# Mutations in a minibinder against a Fusobacteriaceae UPF0251 protein

The target was a predicted DNA-binding protein of the UPF0251 family from Fusobacteriaceae, and the sequence used may represent one domain of it. Its binding site combined helices, strands and loops, with exposed hydrophobic side chains lying among charged and polar ones. The binder was a 63-residue minibinder with three helices.

Target sequence: MAGKKKFRNCRLVNNEVIFKPLDIPFKDLEIINIDIDEFEAIRLSDYEGKNQIETGESMKVSRGTVQRLLASGRKKIMEAFLHEKALCIKNNKEYFDELQLNTINRLSQLKEMENTFKIAFPTSDDIHIEEHFGRSEKFIIYTLSKGEVINKESILTPDHGPGVFPKLLFDNNVNIIVCDSMGPRAINFFREYNIEVLLGATGEVDLYWRGFYDNRNTSK

Starting binder sequence: SAFLKIALRLYRAYLRSPDKERRKNLAALIREAKAEYLEAKENGEDDFSPKEKEYLDSLFSMF

Co-folded model of the target and the binder:
């Protein structure tokens, strides 16, 4: 497991944000990505009024680094306005996009299969995917059969311990676990049980099944 | 591609929005992007790789 490195001290952006020109079709838009460290430098300096030394102290980087981040970030903002490009704030989880796309694709593939699958999501409030897999207080288990969700149930988690959650899901005949992130040791336990792990899932659990209920006959 | 990244960001925002009205608006934007994608495919004007088409087809099947 790679050691955790402190990248730069940057506050997280709570929402996905896109600013786009009005009259350009989505397929014709170009994206300007402002990195999270560029955004933080601009927020501290231009919105909060800190000088470059103070900004560097907050971000734990040199003043020279702040100067480069401001120059790069400011240019990107102006390019988006001057050349009618979409402006996005890019967090340091870009690899996470690929994980999320793979999860969406895999769930869509299951819709086309004749098999029955049990798919688990970690949660603590029955609504949202638990961001910290090991802290989940329950699992919601959906049964998918012939492209339709035919059952939804909840099971409480036992006391946490090595391999406990993978064994719990195995004993409940779960085929697939879908979550935000998971450590490599837990992934190995699921692999040993032949439980497929899908990562990059975020937000509300029930919304992942929207396409499986899109016609009025899903209540059958 | 930039289109795929935009579609994914809209979908992620949809999944994470607590507000019903905001989710409705996001779904409408996703359907606009879907319509553009389907039109481009029908006219043979798309530049998407096979993998990108697979992702877009999967994402848009939700809407």

All structures and effects described here came from computational prediction, and none was confirmed by experiment. Each candidate was built from, and compared with, the working design, meaning the best one found up to that point. Target residues are labelled as such, and all others belong to the binder.

## Helix 1 and the C-terminal tail

Ala13→Pro, in helix 1, was predicted to weaken binding. The alanine had only grazed target Glu16, yet with proline the binder could no longer be placed reliably. Proline lacks the amide hydrogen needed for helical hydrogen bonding, so it probably disturbed a helix that supplied much of the interface.

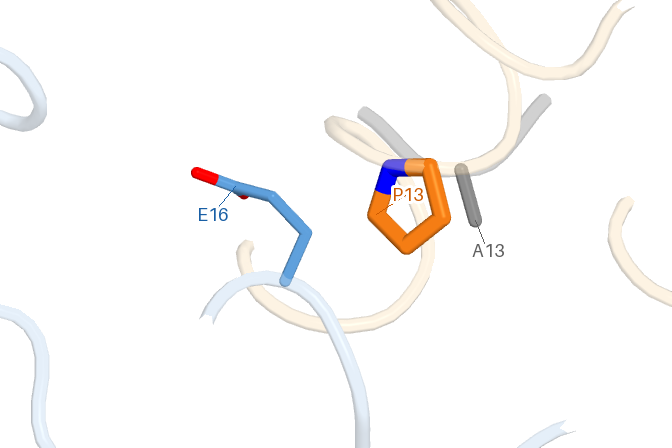
Ala13→Pro near target Glu16, with the old side chain in gray, the new one in orange and target residues in blue, as in all the close-ups. Throughout, dashed lines are the polar contacts of just the one model drawn; a bond that most other predictions lack is treated as absent in the text.

With Phe63→Lys, at the C-terminus, predicted affinity was much lower. The phenylalanine had rested against target Arg210, and the lysine variant had no well-defined binding mode. An aromatic ring can lie favorably against an arginine, whereas lysine brings a like charge, which may account for the loss.

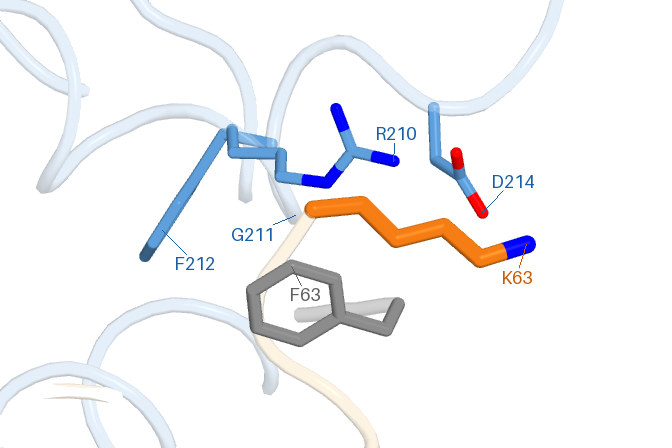
Phe63→Lys, laid onto the earlier design's pose, with target Arg210, Gly211, Phe212 and Asp214.

## The arginines of helix 1

The next candidate combined Arg9→Tyr, Arg12→His and Leu15→Lys in helix 1 with Glu32→Tyr in helix 2, and it was strongly disfavored by the calculation. Both arginines had formed salt bridges with target Glu16, and Arg12 had made another with target Asp97. Leu15 had contacted target Leu207 and Tyr208, while Glu32 lay against target Phe26. No dependable complex emerged. Removing two positive charges from an acidic patch was a plausible cause, although the four mutations could not be separated.

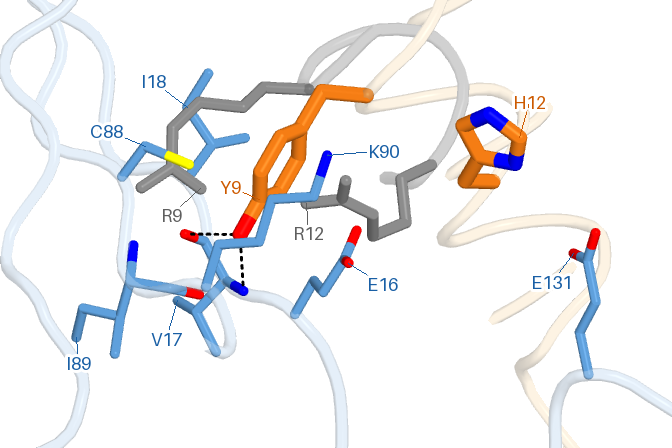
Arg9→Tyr and Arg12→His, with target residues including Glu16, Ile18, Cys88 and Ile89.

Arg12→Trp, made alone, was predicted to weaken binding greatly. Besides bridging target Glu16 and Asp97, the arginine had hydrogen-bonded to target Gln100. With tryptophan, the binder's position became uncertain. A rigid, neutral ring cannot pair with two carboxylates, which suggested that this site depended on the charge and reach of arginine.

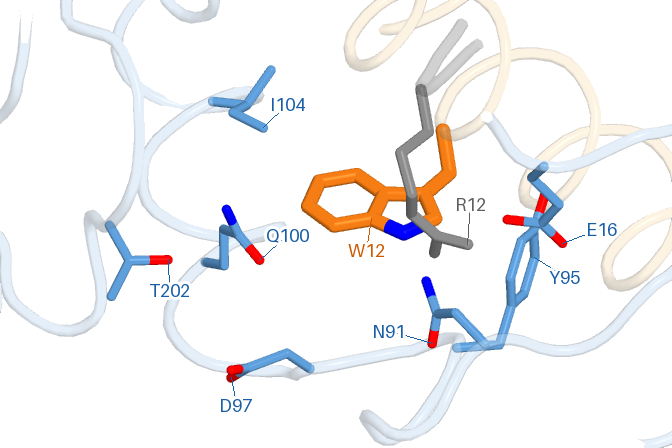
Arg12→Trp among target residues including Glu16, Asp97, Gln100 and Ile104.

Arg16→Lys left predicted affinity essentially unchanged. The arginine had made a salt bridge with target Glu16, a hydrogen bond to the backbone of target Asn14 and a contact with target Thr202. Lysine only brushed target Glu16, Thr202 and Gly203. The contacts at this end of helix 1 therefore seemed to contribute little, and the starting sequence remained the working design.

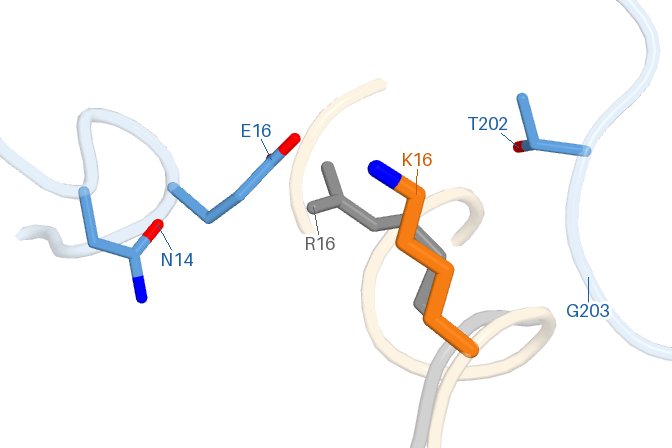
Arg16→Lys beside target Asn14, Glu16, Thr202 and Gly203.

## The ends of helix 1 and the face of helix 3

After Lys5→Glu, early in helix 1, the modelled interaction got stronger. Lysine had made only marginal contact with target Ile31 and Glu94, whereas glutamate settled against target Ile31 and hydrogen-bonded to target Asn33. Elsewhere, Arg9 gained its own hydrogen bond to target Asn33, Ala13 closed on target Glu16, and Met62 reached target Ser108. Glutamate can accept a hydrogen bond from an asparagine amide, and it may also have helped to orient Arg9, one helical turn away. This candidate became the working design.

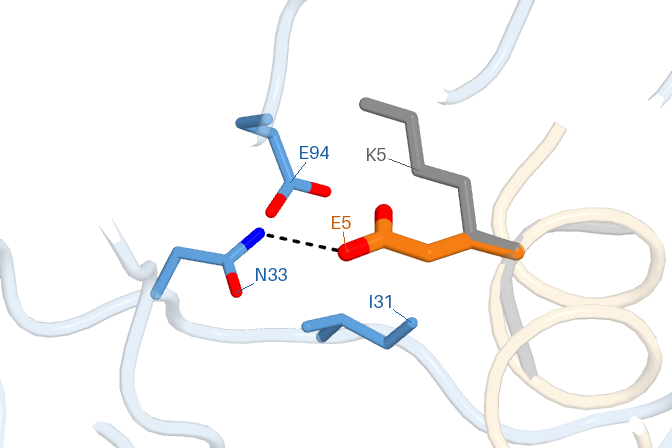
Lys5→Glu with target Ile31, Asn33 and Glu94.

Ala2→Ser and Leu15→Val in helix 1, together with Ser58→Ala and Leu59→Ile in helix 3, were strongly favored by the calculation. Ser2 kept the contact with target Ile31, added a hydrogen bond to its backbone and also reached target Glu30. Val15 preserved the packing on target Leu207 and Tyr208 and the main-chain hydrogen bond to target Glu204. Ala58 gave up a hydrogen bond to target Asn105 but stayed against that residue and target Ile104. Ile59 packed against target Ile104, which leucine had scarcely reached.

Arg9 also drew closer to target Glu16, while Tyr55 lost some packing on target Asn102 and Met62 lost its contacts with target Ser108 and Phe212. The new backbone hydrogen bond and the closer hydrophobic fit may both have helped, but no single mutation could be credited. All four were carried forward, along with Glu5, in the new working design.

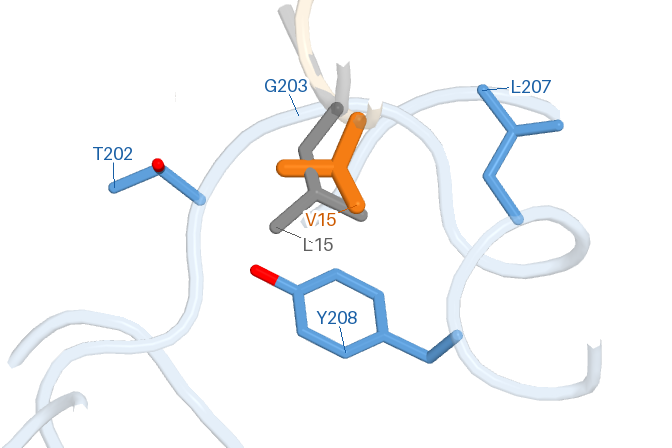
Leu15→Val against target Thr202, Gly203, Leu207 and Tyr208.

## Helix 2 and the region of target Phe26

Predicted affinity was far lower with Glu36→Gln, in helix 2. Like glutamate, glutamine contacted target Pro25 and Phe26 and hydrogen-bonded to the backbone of target Phe26 and Lys27, and it added packing on target Lys27. Farther away, Arg9 and Ala13 lost their packing on target Glu16. The local contacts did not explain so large an effect. One possibility was that a charged carboxylate suited these backbone amides better than a neutral group did.

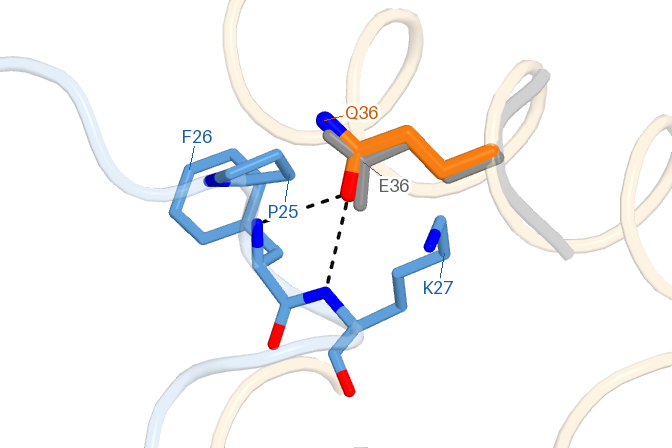
Glu36→Gln next to target Pro25, Phe26 and Lys27.

Combining Ser2→Ala, Glu36→Pro, Ala58→Val and Ile59→Pro made the modelled interaction much weaker, and no credible pose was found. The mutations removed the side chains that hydrogen-bonded to the target backbone at positions 2 and 36, and altered both neighboring residues of helix 3 that lay against target Ile104. The prolines may also have distorted helices 2 and 3.

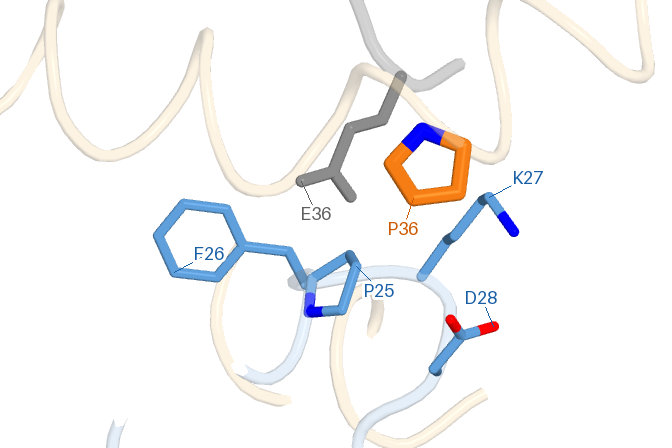
Glu36→Pro, laid onto the earlier design's pose, with target Pro25, Phe26, Lys27 and Asp28.

## The target strands and the acidic patch

A candidate carrying Glu5→Tyr, Arg9→Lys and Tyr11→Phe in helix 1, plus Tyr55→Phe in helix 3, was predicted to weaken binding substantially. Tyr5 kept the hydrogen bond to target Asn33 and reached target Cys88, and Phe11 extended its contacts from target Ile104 to Gln100 and Leu207. Lys9 retained the salt bridge with target Glu16 but lost the hydrogen bonds to target Asn33 and the backbone of target Ile89. Phe55, lacking a hydroxyl, no longer bonded to target Asn102, and Val15 lost its main-chain bond to target Glu204. Taken together, the added packing apparently did not compensate for the lost hydrogen bonds.

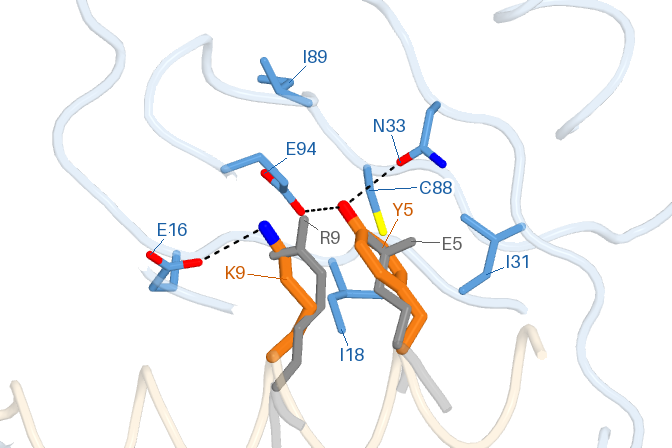
Arg9→Lys and Glu5→Tyr, with target residues including Glu16, Ile31, Asn33, Cys88 and Ile89.

The calculation also heavily disfavored the set of Arg12→His, Ser17→His, Leu29→Tyr and Met62→Trp. Ser17, in the loop after helix 1, had been only loosely associated with target Glu204. Leu29 in helix 2 had contacted target Phe26, and the backbone of Met62 in helix 3 had hydrogen-bonded to target Arg210. The variant could not be placed with confidence. Histidine is short and mostly neutral, so loss of the Arg12 salt bridges was a likely contributor, though the three larger side chains may have played a part.

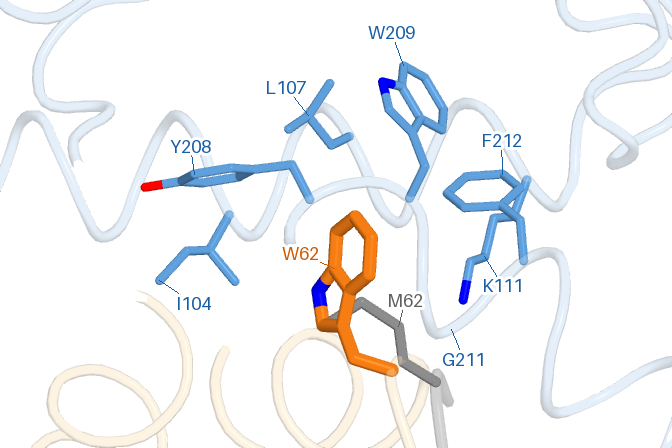
Met62→Trp among target residues including Ile104, Leu107, Tyr208 and Phe212.

Arg9→Pro, Leu29→Phe, Ser61→Ala and Phe63→Leu together gave a much lower predicted affinity and an unresolved binding mode. Ser61 in helix 3 had hardly contacted target Ser108, but Leu29 and Phe63 had rested on target Phe26 and Arg210, respectively. Proline at position 9 would both remove the arginine's polar network and interrupt helix 1, making it a reasonable but unproven suspect.

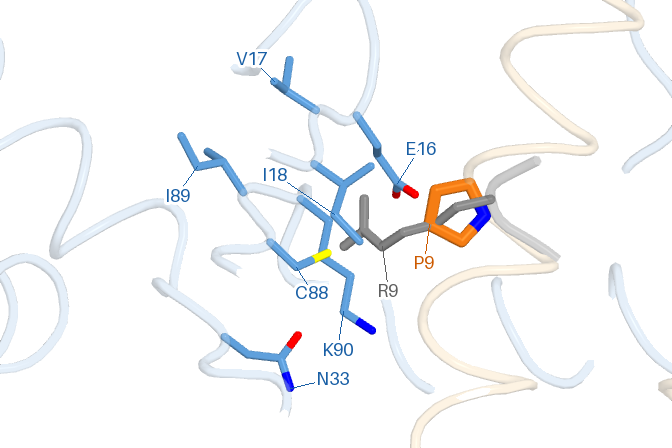
Arg9→Pro, with target residues including Glu16, Ile18, Asn33, Cys88 and Ile89.

When Phe3→Tyr and Arg12→Lys in helix 1 were joined by Arg23→Asp and Ala33→Gly in helix 2, the modelled interaction became far weaker. Phe3 and Ala33 had both touched target Phe26, and Arg23 had formed a salt bridge with target Glu204. The prediction no longer settled on a trustworthy pose. Aspartate would be expected to repel that glutamate, and glycine tends to loosen helices, so this candidate did not establish whether lysine alone could serve at position 12.

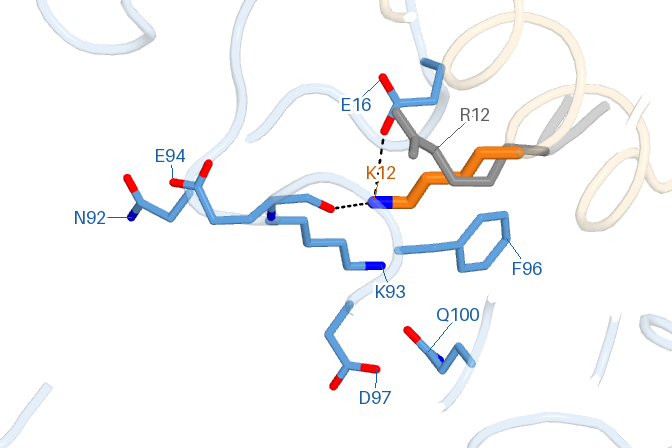
Arg12→Lys, with target residues including Glu16, Asp97 and Gln100.

## Packing along the target helices and strands

Leu8→Phe, Tyr14→Trp, Glu36→Asp and Glu54→Leu, spread over all three helices, were predicted to weaken binding considerably. Phe8 added target Gln100 and Ile104 to the leucine's contacts with target Asp97 and Leu101, and Lys51 gained a salt bridge with target Glu98. However, Trp14 lost the hydrogen bond to target Arg210, and Leu54 lost those to target Asn105 and Gln109. The shorter Asp36 bonded to the backbone of target Phe26 but no longer to that of Lys27. Here too, the lost polar interactions may have outweighed the gains.

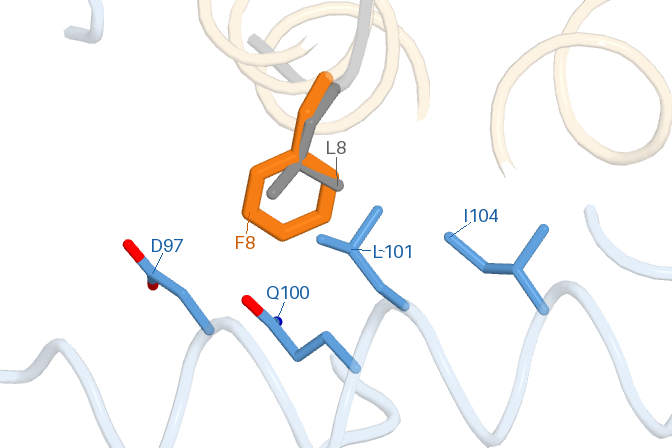
Leu8→Phe against target Asp97, Gln100, Leu101 and Ile104.

With Leu4→Trp, Ile6→Met, Ser61→Gln and Phe63→Trp, predicted affinity was sharply lower. In helix 1, Leu4 had contacted target Leu101, and Ile6 had sat among target Phe26, Leu29 and Ile31. The other two mutations lay near target Ser108 and Arg210. No reliable arrangement of the complex was obtained, perhaps because the bulkier or longer side chains did not fit the existing surfaces.

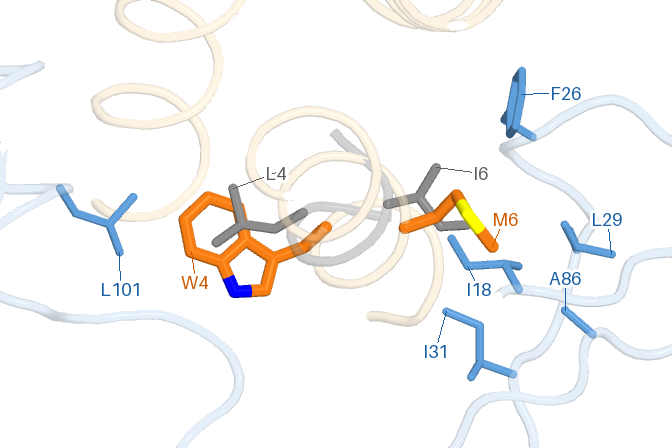
Ile6→Met and Leu4→Trp, with target residues including Phe26, Leu29, Ile31 and Leu101.

The combination of Ser2→Leu, Leu8→Val, Arg12→Leu and Ala58→Leu was strongly disfavored in the calculation and left the binder without a clear placement. Leucine could reproduce neither the hydrogen bond from Ser2 to target Ile31 nor the salt bridges of Arg12. The other mutations changed side-chain size against target Leu101 and Ile104. The result fitted the earlier behavior of position 12 without isolating it.

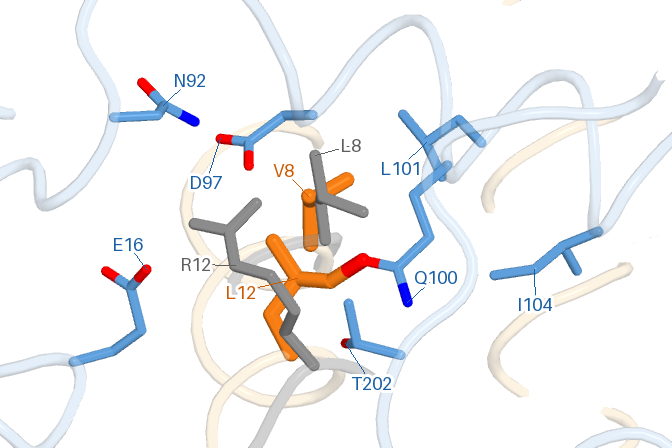
Arg12→Leu and Leu8→Val, with target residues including Glu16, Asp97, Gln100 and Leu101.

For Glu5→Pro, Tyr11→Val, Ala13→Gln and Ile59→Val, the modelled interaction was much weaker and the pose doubtful. Glu5 had bonded to target Asn33, Ala13 had lain against target Glu16, and Tyr11 and Ile59 had both covered target Ile104. A proline in helix 1 and two smaller side chains over that isoleucine were each plausible causes.

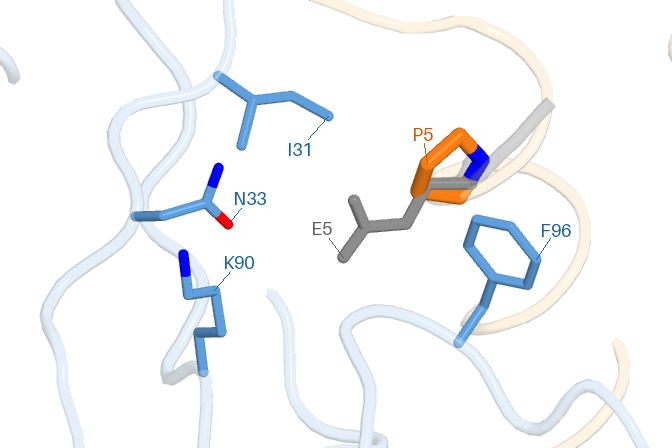
Glu5→Pro near target Ile31, Asn33, Lys90 and Phe96.

Ile6→Ser, as a single mutation, was predicted to weaken binding severely. Isoleucine had filled the hydrophobic patch formed by target Phe26, Leu29 and Ile31, whereas serine made no consistent contact with the target. Ser2 and Glu5 also lost their packing on target Ile31, and Phe3 lost its contact with target Lys27. A new salt bridge between Glu5 and target Lys93 did not make up the difference. Ile6 thus appeared to anchor the start of helix 1.

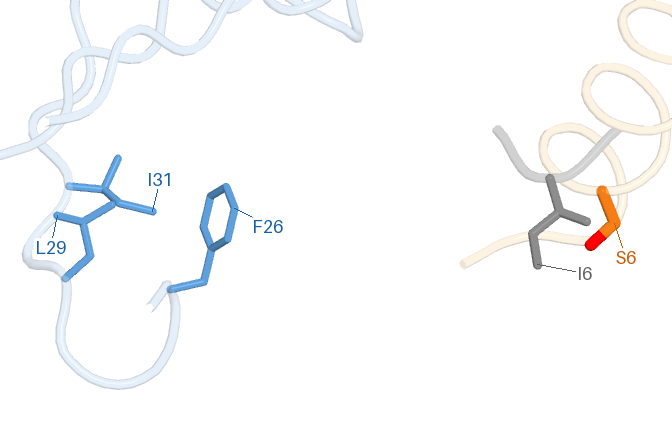
Ile6→Ser facing target Phe26, Leu29 and Ile31.

## The resulting design and the target's preferences

The best design overall carried Ala2→Ser, Lys5→Glu, Leu15→Val, Ser58→Ala and Leu59→Ile. Its predicted affinity was far higher than that of the starting binder, and its interface was modelled with confidence.

Final binder sequence: SSFLEIALRLYRAYVRSPDKERRKNLAALIREAKAEYLEAKENGEDDFSPKEKEYLDAIFSMF

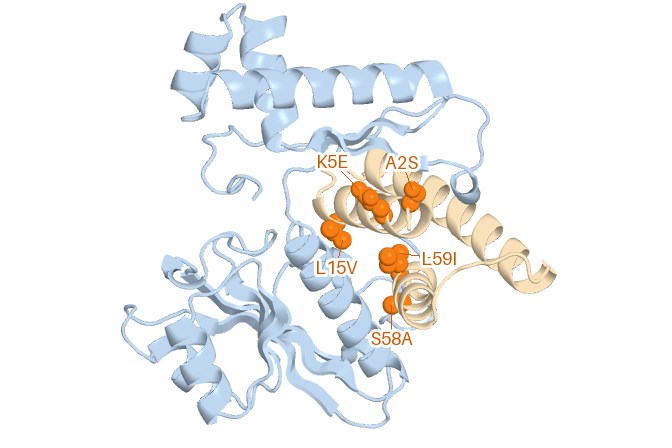
The whole final complex, with the target in pale blue, the binder in pale orange and the side chains that differ from the start as orange spheres.

The predictions favored a binder whose first helix matched both the hydrophobic and the acidic parts of the site. Single mutations supported a branched hydrophobic residue at position 6 against target Phe26, Leu29 and Ile31, and arginine at position 12 between target Glu16 and Asp97. They also supported glutamate at position 5 facing target Asn33, glutamate at position 36 beside the backbone of target Phe26 and Lys27, and phenylalanine over lysine at position 63 against target Arg210. Position 16 tolerated either arginine or lysine.

Evidence from combined mutations was less specific. It favored keeping Arg9 with its hydrogen bonds to the target strands, Ser2 at the backbone of target Ile31, and compact nonpolar residues at positions 15, 58 and 59 against target Leu207, Tyr208 and Ile104. It was also consistent with keeping the polar contacts of Tyr14, Arg23, Glu54 and Tyr55. The calculations disfavored proline within the helices, replacement of Arg12, a small polar residue at position 6, a neutral amide at position 36, and combinations that gained packing at the expense of hydrogen bonds.